# A minibinder for a Paenibacillus phosphoesterase

A bulky tryptophan sits on a helix at one end of this binding site, which extends across hydrophobic strands to a loop with acidic side chains. The target is a calcineurin-like phosphoesterase domain-containing protein from an unclassified Paenibacillus, and the binder is a 70-residue miniprotein. All structures and outcomes here come from computational prediction and may not reflect real binding.

Target sequence: MSSLFALLYEDDEFVYTHAGLNPHEPLHQQNRSILWMSESDFYSIPRSILQRLTDNKPIVHGHTPVERIYFDGVRLNCDMGSNTYSIKEERGLGLVNVRELTYIVYKTALKKMETRNVNRM

Starting binder: MILFPPRDKKTGVRFIGISSDPESYEAARIIAEKNKEKYPKTMNKILEDIKNGKLIKIFSSEEEEEEEEQ

A model of the two together, with the target as the first chain:
């Protein structure tokens, strides 16, 4: 069984990227600079530009971890800091139920699981 | 980065997540085991994909930084 490595991934519903997307290039001509796009830079891009770039598919991303998963209609940051936070009790994995806009989070060090609503922006 | 793009064509339920480390496999497995009664098709698919190594990976800045330092 082989793993595929790609700069970004697209399925029938979403575009998946580590940090962000360059709004000045077509989706399939993105370069490695998108790996280091800051949260502020990515969220400064107008929503309509990103929607046109992805043919209205929402963008699932991480890089800058969040305490609560939020969705602004275009961008969904699912990174709950599984390898990022220095304090182990803050590290978690979130699985988002995209039909209901809820997520299940498991905090590994605390062995704590809960279901939360995705915050709408 | 590890993606679990699960889908259930009959119910429309889909769970997604992004993680960059092997500890996340165990977290994902624990979530799926605890929730497979409520979402049996989706959560069993996650468990199956973890077991079989059927994963999609995307590059992360952490992996790129590691390569550049060498």
């Amino acid at each position: 069984m082989s793993s595929l490595f790609a700069l970004l991934y697209e399925d029938d519903e979403f575009v998946y990227t580590h940090a962000g997307l360059n709004p000045h290039e077509p989706l399939h001509q993105q370069n490695r600079s998108i790996l280091w796009m800051s949260e502020s830079d990515f969220y400064s891009i107008p929503r309509s530009i990103l929607q046109r770039l992805t043919d209205n598919k929402p963008i699932v991303h991480g890089h800058t971890p969040v305490e609560r998963i939020y969705f602004d209609g275009v961008r969904l940051n699912c990174d709950m800091g599984s390898n990022t936070y220095s304090i182990k009790e803050e590290r978690g994995l979130g699985l988002v139920n995209v039909r209901e806009l809820t997520y299940i989070v498991y905090k590994t060090a605390l062995k704590k699981m809960e279901t939360r609503n995705v915050n709408r922006m | 980065m590890i993606l679990f793009p699960p889908r259930d064509k009959k119910t429309g339920v889909r769970f997604i997540g992004i993680s960059s480390d092997p500890e996340s496999y165990e977290a994902a497995r624990i979530i799926a085991e605890k929730n497979k009664e409520k979402y049996p098709k989706t959560m069993n698919k996650i468990l199956e994909d973890i077991k079989n190594g059927k994963l999609i990976k995307i590059f992360s800045s952490e992996e790129e930084e590691e390569e550049e330092e060498q």

Each step edits the binder and is compared with the running best, which is initially the starting design.

## The binder's third helix and nearby positions

Q: Binder S19 hydrogen-bonds to target S82, A27 rests on target L93, and E62 grazes target H18. Binder S61 hydrogen-bonds to target H18 and H63 and contacts L35 and W36. Is binding preserved, improved, or reduced following S19E/A27S/S61R/E62M?

A: Reduced, the model predicts. R61 keeps its backbone bond to target H18 but loses the side-chain bonds, and binder D21 and S24 release target S82. No single edit can be blamed, and the starting design stays.

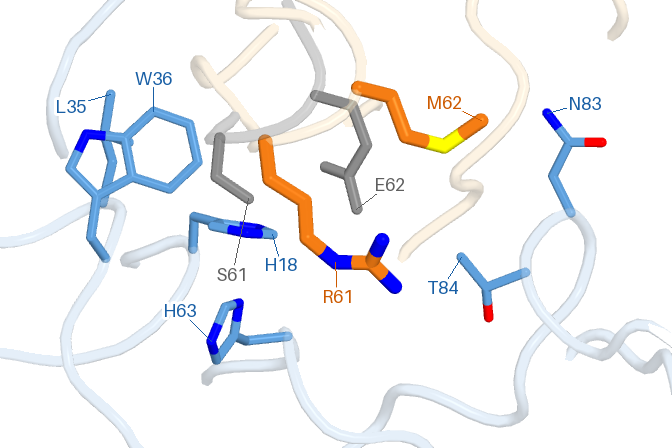
S61R/E62M near target H18, L35, W36 and H63, with old side chains gray, new ones orange and target residues blue. Dashes in these pictures mark polar contacts in a single prediction; the text goes by what most predictions agree on, which may be fewer bonds.

Q: Binder S61 makes those same hydrogen bonds beside the target's tryptophan. With S61Y alone, is binding tightened or loosened?

A: Seemingly neither, in the prediction. Y61 only brushes target H18, which suggests that the serine's bonds are dispensable. The edit is not kept.

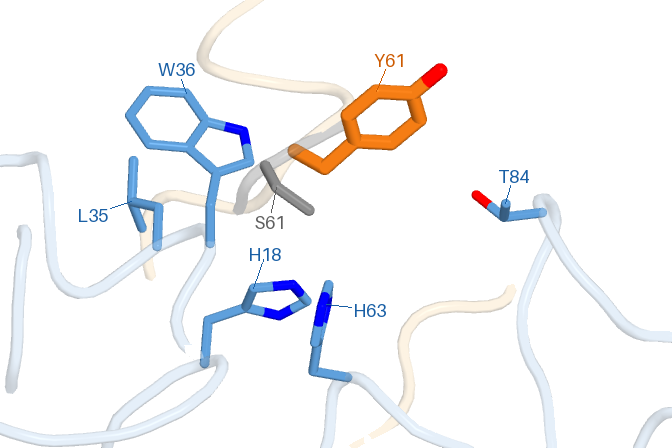
S61Y beside target H18, L35, W36 and H63.

Q: Binder M43, in the second helix, makes only glancing contact with target I104. Would M43V disrupt binding?

A: Yes, predicted binding is disrupted. V43 has no lasting target contact, and binder F15 and I58 lose some packing. The shorter, branched valine may support the helix less well, though the contacts leave this open. It is discarded.

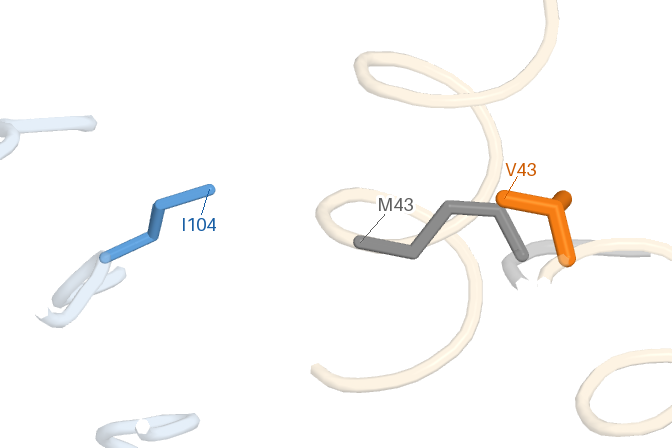
M43V near target I104.

Q: Binder E68, near the end of the third helix, has no persistent target contact. Is binding preserved, improved, or reduced following E68D?

A: Preserved, as modelled. Aspartate retains the charge and also stays clear of the target, so little change is unsurprising. The starting design remains the running best.

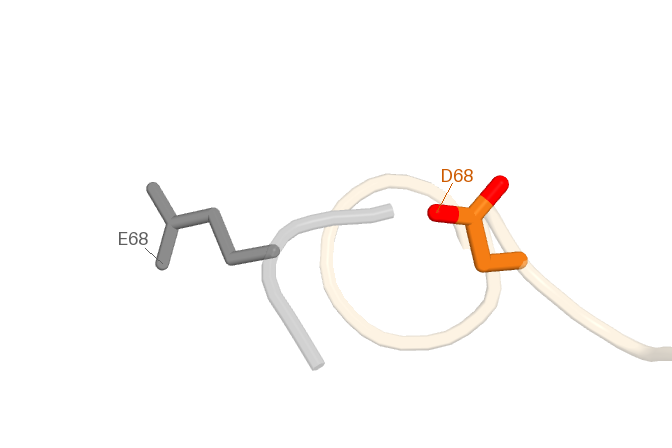
E68D, with the old binder laid onto the new pose and no target residue close enough to draw.

Q: Binder I58 lies in a loop against target A6, L8 and T17, while S61 bonds to target H18 and H63. With I58M/S61P, is binding tightened or loosened?

A: Tightened, by the look of the prediction. M58 contacts target T17, and P61 has no steady partner, so the contacts do not explain the gain. Proline may stabilize the start of the helix, but neither edit is isolated. Both enter the running best.

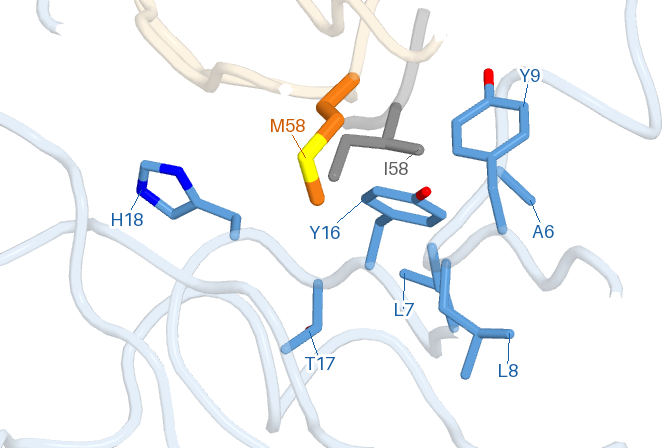
I58M among target A6, L8, Y16 and T17.

## The central strand and hydrophobic face

Q: Binder I18, on the second strand, nestles against target Y16, V60, H61 and C78. Would I18L disrupt binding?

A: Yes, computed binding is weaker. L18 keeps target V60, H61 and C78 but loses Y16, and the contacts of the binder's first strand rearrange. Isoleucine's branching may fit better in this particular background, and it stays.

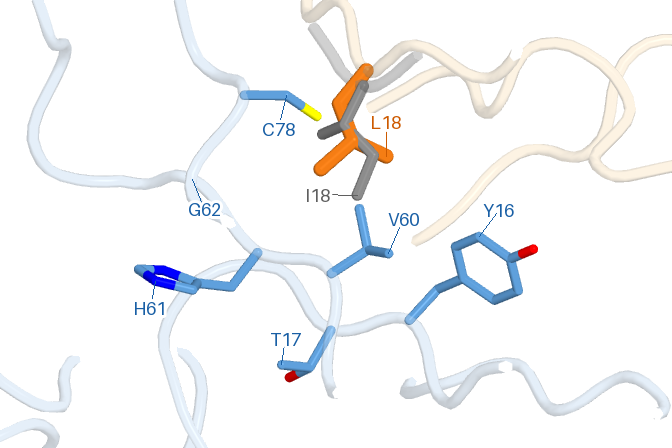
I18L beside target Y16, V60, H61 and C78.

Q: Binder R14 forms salt bridges with target D11 and E13 and a backbone bond with V98. Binder S20 has no stable partner. Is binding preserved, improved, or reduced following R14Q/S20R?

A: Reduced in the model, and the binder shifts position. Q14 keeps the backbone bond but cannot form salt bridges, while R20 merely skims the target around S82. Lost charge pairing is a plausible cause, although R20 may contribute. Neither edit is kept.

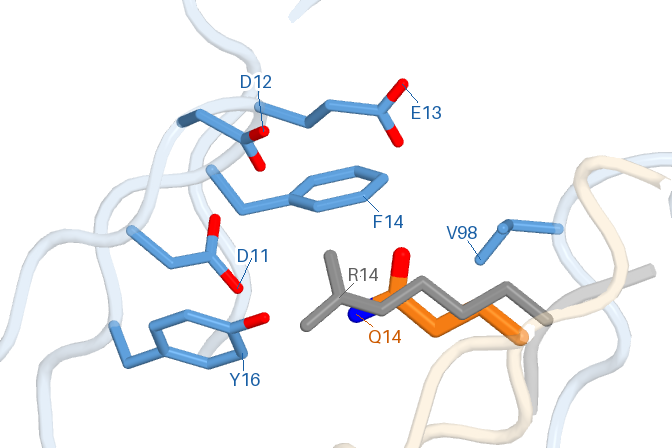
R14Q facing target D11, E13 and V98.

Q: Binder I31 sits against target L93, L95, I104, Y106 and M113. Binder M1, M58 and F59 touch target L93, T17 and L35, respectively. With M1I/I31A/M58Q/F59Y, is binding tightened or loosened?

A: Greatly loosened, according to the prediction. I1 moves to target Y16, and Q58 and Y59 retain their partners, but A31 hardly reaches target L95 and M113. Leaving that hydrophobic patch unfilled is the likeliest cost among these edits. All are dropped.

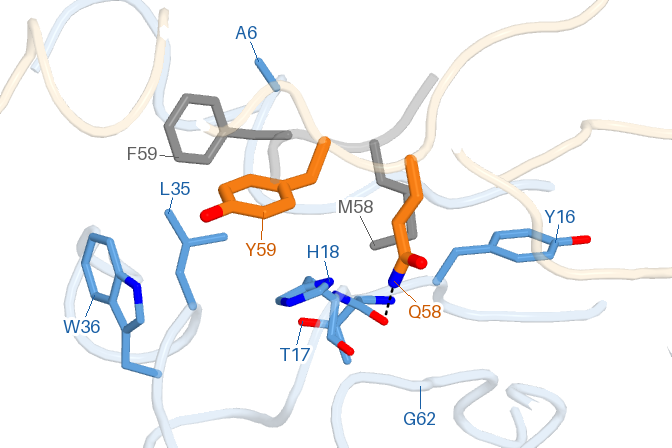
M58Q/F59Y near target T17, H18 and L35.

Q: Binder I31 covers that same patch, and K57 lightly touches target F5 and Y9. Would I31L/K57I disrupt binding?

A: Yes, it is expected to weaken. I57 gains backbone bonds to target L4 and A6, while L31 keeps the patch except for L93. Side-chain shape may matter at position 31, but the paired edit prevents a firm conclusion. The running best is unchanged.

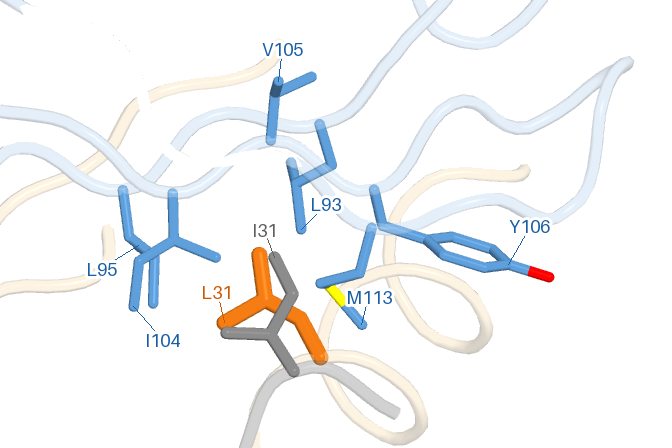
I31L against target L93, L95, I104, Y106 and M113.

Q: Binder F15, on the second strand, spreads over target L95, V96, N97 and I104. Is binding preserved, improved, or reduced following F15L?

A: Reduced, as computed. L15 reaches target L95 and N97 but loses V96 and I104. The broad ring probably covers this surface better than the smaller leucine, so F15 stays.

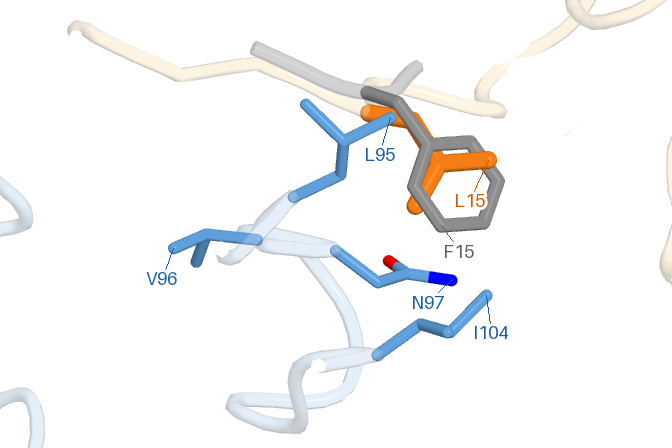
F15L over target L95, V96, N97 and I104.

## The first strand and charged loop

Q: Binder F4 leans on target Y9 and Y16, and I30 on target Y106. Binder I46 grazes target L95, and K57 grazes target F5 and Y9. With F4E/I30V/I46L/K57Q, is binding tightened or loosened?

A: Loosened, by the look of the model. V30 and L46 keep similar contacts, and Q57 gains a backbone bond to target A6. E4, however, gives up aromatic packing and brings a negative charge near target D11, a likely but unisolated penalty. The set is discarded.

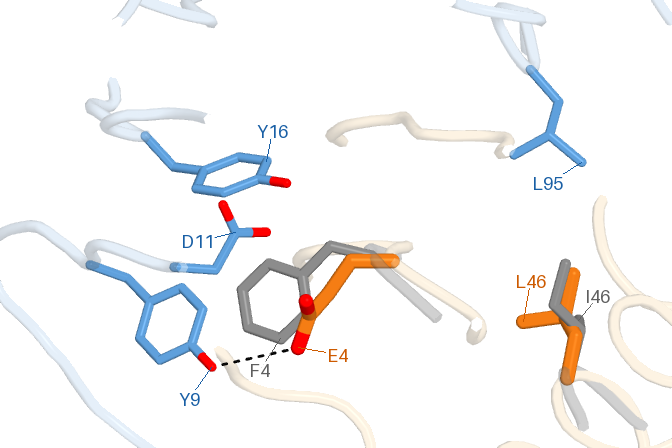
F4E/I46L near target Y9, D11, Y16 and L95.

Q: Binder R7 pairs with target E13, and R14 with target D11 and E13. Binder G12 brushes target R99, while P61 has no steady contact. Would R7V/G12E/R14H/P61F disrupt binding?

A: Yes, severely in the prediction, and the pose changes. V7, E12 and F61 find no lasting partners. H14 hydrogen-bonds to target E13, but the salt bridges of both arginines are gone. That loss may dominate, though replacing glycine and proline could also disturb the backbone. None is retained.

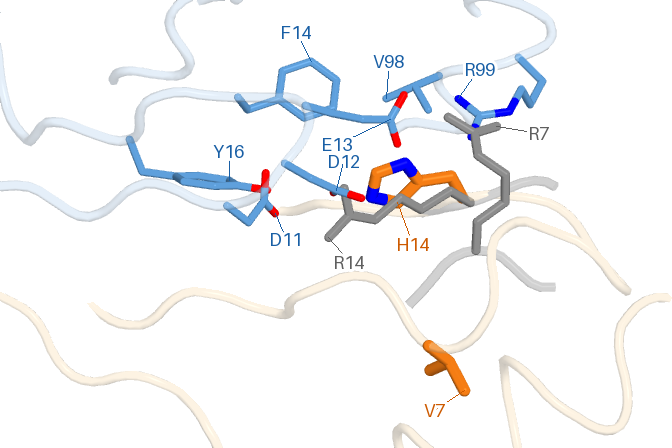
R14H/R7V facing target D11, D12, E13 and V98.

Q: Binder P5, just after the first strand, makes no consistent target contact. Is binding preserved, improved, or reduced following P5A?

A: Improved, the model predicts. A5 settles on target Y16, binder L3 meets target Y9 and Y16, and binder M1 moves to target H18. The M1 and L3 changes also accompanied F15L, so A5's own contact or its freer backbone is the better explanation. P5A joins the running best.

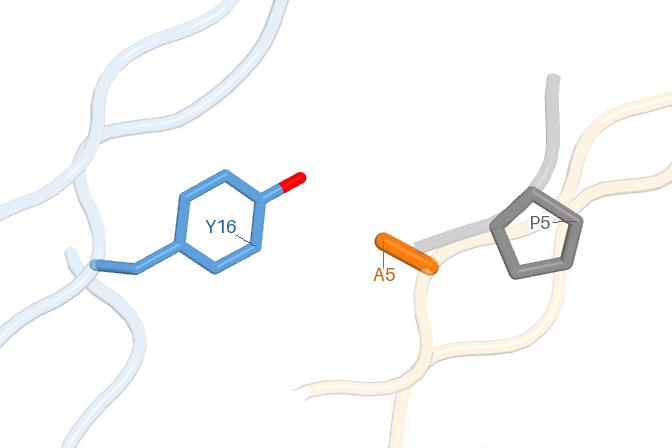
P5A beside target Y16.

## The flanking loops and rim

Q: Binder M58 now contacts target Y9, Y16 and T17. Binder F59 lies against target F5, A6, R32 and L35. With M58L/F59L, is binding tightened or loosened?

A: Seemingly neither, as modelled. L58 trades target Y9 for L8, while L59 adds target L7 and preserves the backbone bond to A6. Leucine appears to supply enough hydrophobic bulk at both positions. The pair is not adopted.

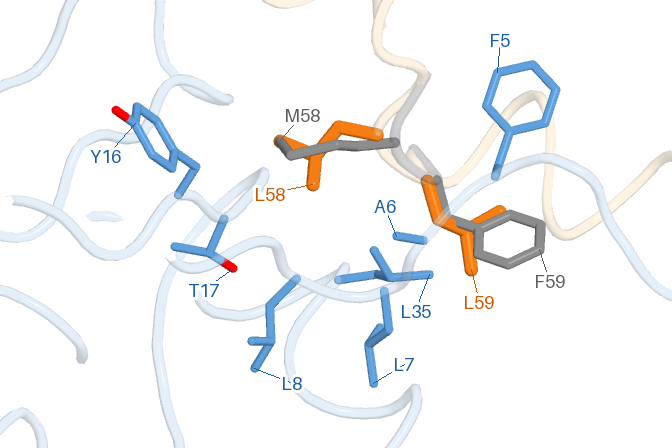
M58L/F59L among target F5, L7, L8, Y16, T17 and L35.

Q: Binder A27, in the first helix, touches target L93. Would A27E disrupt binding?

A: No, predicted binding looks undisturbed. E27 reaches target Y106 and hydrogen-bonds to T108. The new bond may only offset the cost of drawing a charge partly out of water. A27 stays.

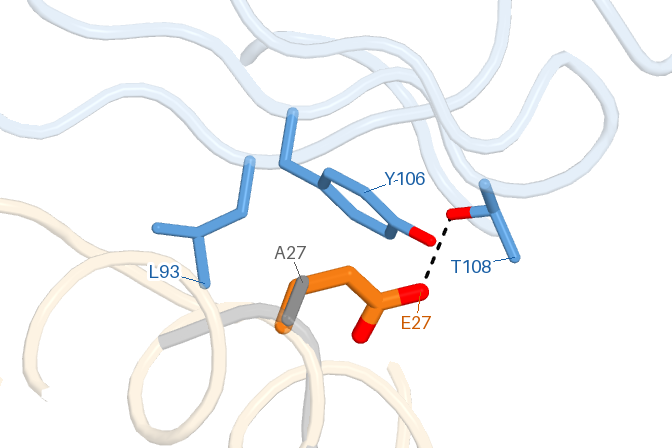
A27E near target L93, Y106 and T108.

Q: Binder M1 rests on target H18, and N35, in the first helix, on target I104. Is binding preserved, improved, or reduced following M1R/N35Q?

A: Sharply reduced in the prediction. R1 and Q35 keep the same partners, and only modest changes appear elsewhere, so the contacts do not account for so large a loss. Both edits are dropped.

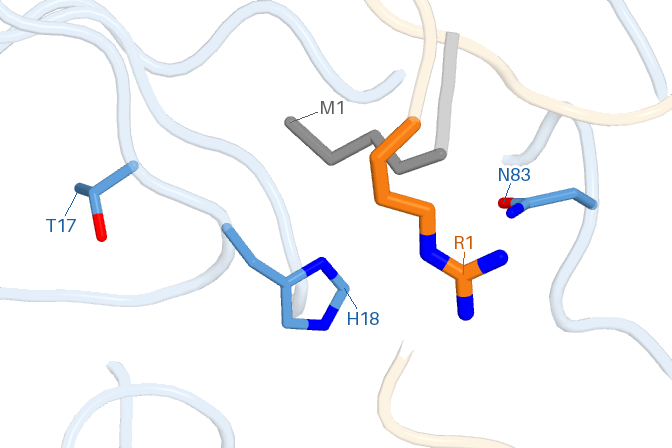
M1R near target T17, H18 and N83.

Q: Binder I18 now contacts target C78 and D79, S19 grazes target S82 and L93, and M58 touches target Y9, Y16 and T17. Binder E64 forms a salt bridge with target R32 and lies against L35 and W36. With I18L/S19G/M58L/E64A, is binding tightened or loosened?

A: Tightened, by the look of the prediction, even though A64 loses the salt bridge. L18 meets target V60, H61 and C78, and L58 meets target A6, L8, Y16 and T17. G19 still makes little contact, but binder S20 gains a bond to target N83, and binder F4 reaches target L93 and L95. Since I18L alone was unfavorable earlier, its effect may depend on its surroundings. All four edits enter the running best.

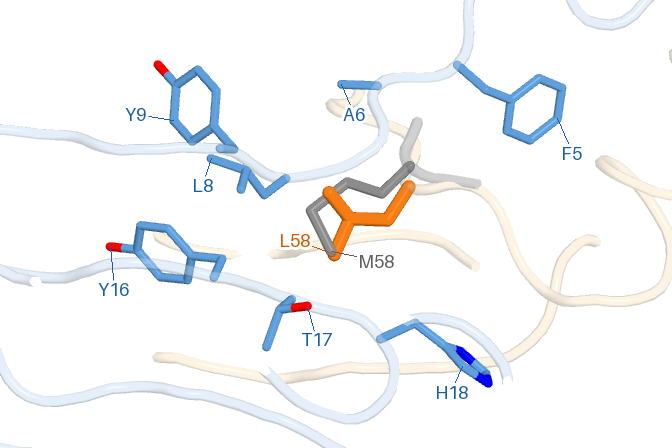
M58L among target A6, L8, Y9, Y16 and T17.

Q: Binder G12 skims target R99. Binder R14 pairs with target D11 and E13 and hydrogen-bonds to Y16 and the V98 backbone. Would G12W/R14F disrupt binding?

A: Yes, computed binding falls steeply and the binder moves. Both rings make only faint contact around target V96, and all of the arginine's bonds vanish. Every step replacing R14 fares worse, suggesting that its charge matters, although each includes other edits. The pair is discarded.

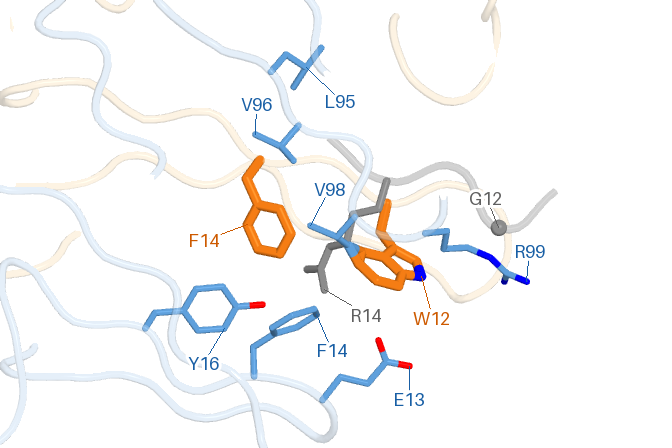
G12W/R14F near target E13, Y16, V96, V98 and R99, with the old binder laid onto the new pose.

Q: Binder S20 hydrogen-bonds to target S82 and N83, and A27 touches target L93 and Y106. Binder F59 rests on target F5, A6, R32 and L35, while A64 grazes target R32, L35 and W36. Is binding preserved, improved, or reduced following S20D/A27E/F59L/A64E?

A: Preserved, as predicted. E64 restores the salt bridge to target R32, E27 bonds to target T108, and L59 packs much as before. D20 bonds to target S82 and N83 but approaches the like-charged D79. Gains and costs may cancel, or all may be small. The running best stands.

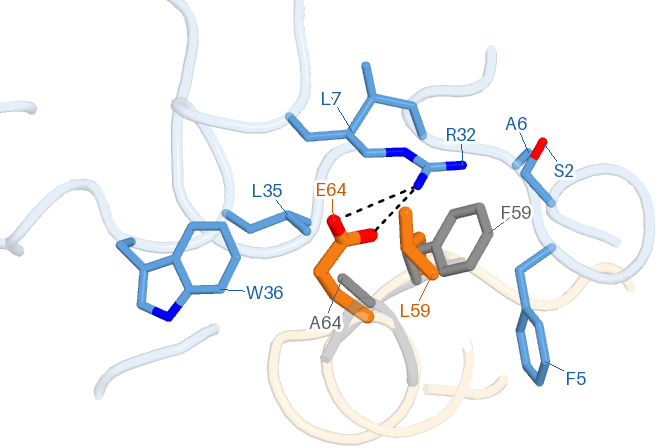
F59L/A64E near target F5, L7, R32, L35 and W36.

## What this target wants

The overall best design carries P5A/I18L/S19G/I58L/S61P/E64A. It is predicted to bind far better than the start, with a confidently modelled interface.

Final binder: MILFAPRDKKTGVRFIGLGSDPESYEAARIIAEKNKEKYPKTMNKILEDIKNGKLIKLFSPEEAEEEEEQ

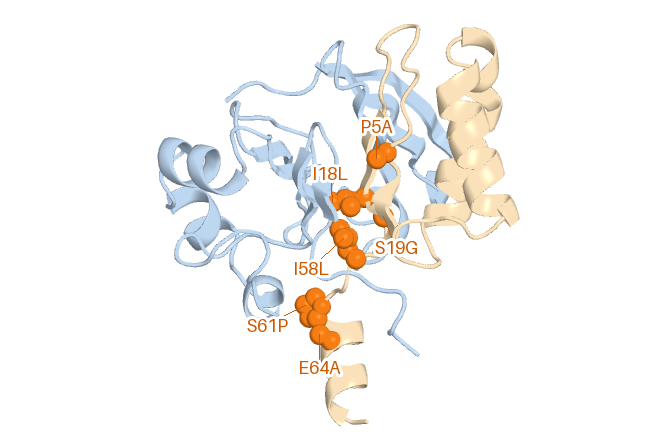
The final complex, with the target pale blue, the binder pale orange and side chains that differ from the start as orange spheres.

The predictions favor a hydrophobic center, with binder F15 spread over target L95 and I104 and binder I31 filling the patch that extends to Y106 and M113. Binder I16 pairs its backbone with target V96, and an aliphatic residue at binder position 18 meets target V60, H61 and C78. Leucine there is favored only alongside other edits.

At the target's acidic loop, the predictions favor keeping binder R14 and probably R7. Nearby, they favor alanine over proline at binder position 5, against target Y16, and keeping the aromatic F4. Binder positions 58 and 59 suit hydrophobic side chains, with leucine tolerated at both, and P61 belongs to a favorable pair of edits.

The changes to avoid, on these predictions, are shrinking binder F15, M43 or I31, removing the charge of R14, placing an acid near target D11, and combining M1R with N35Q. Apart from F15L and M43V, those warnings rest on grouped edits. Extra polar bonds at the rim, to target T108 or R32, bring no clear predicted gain.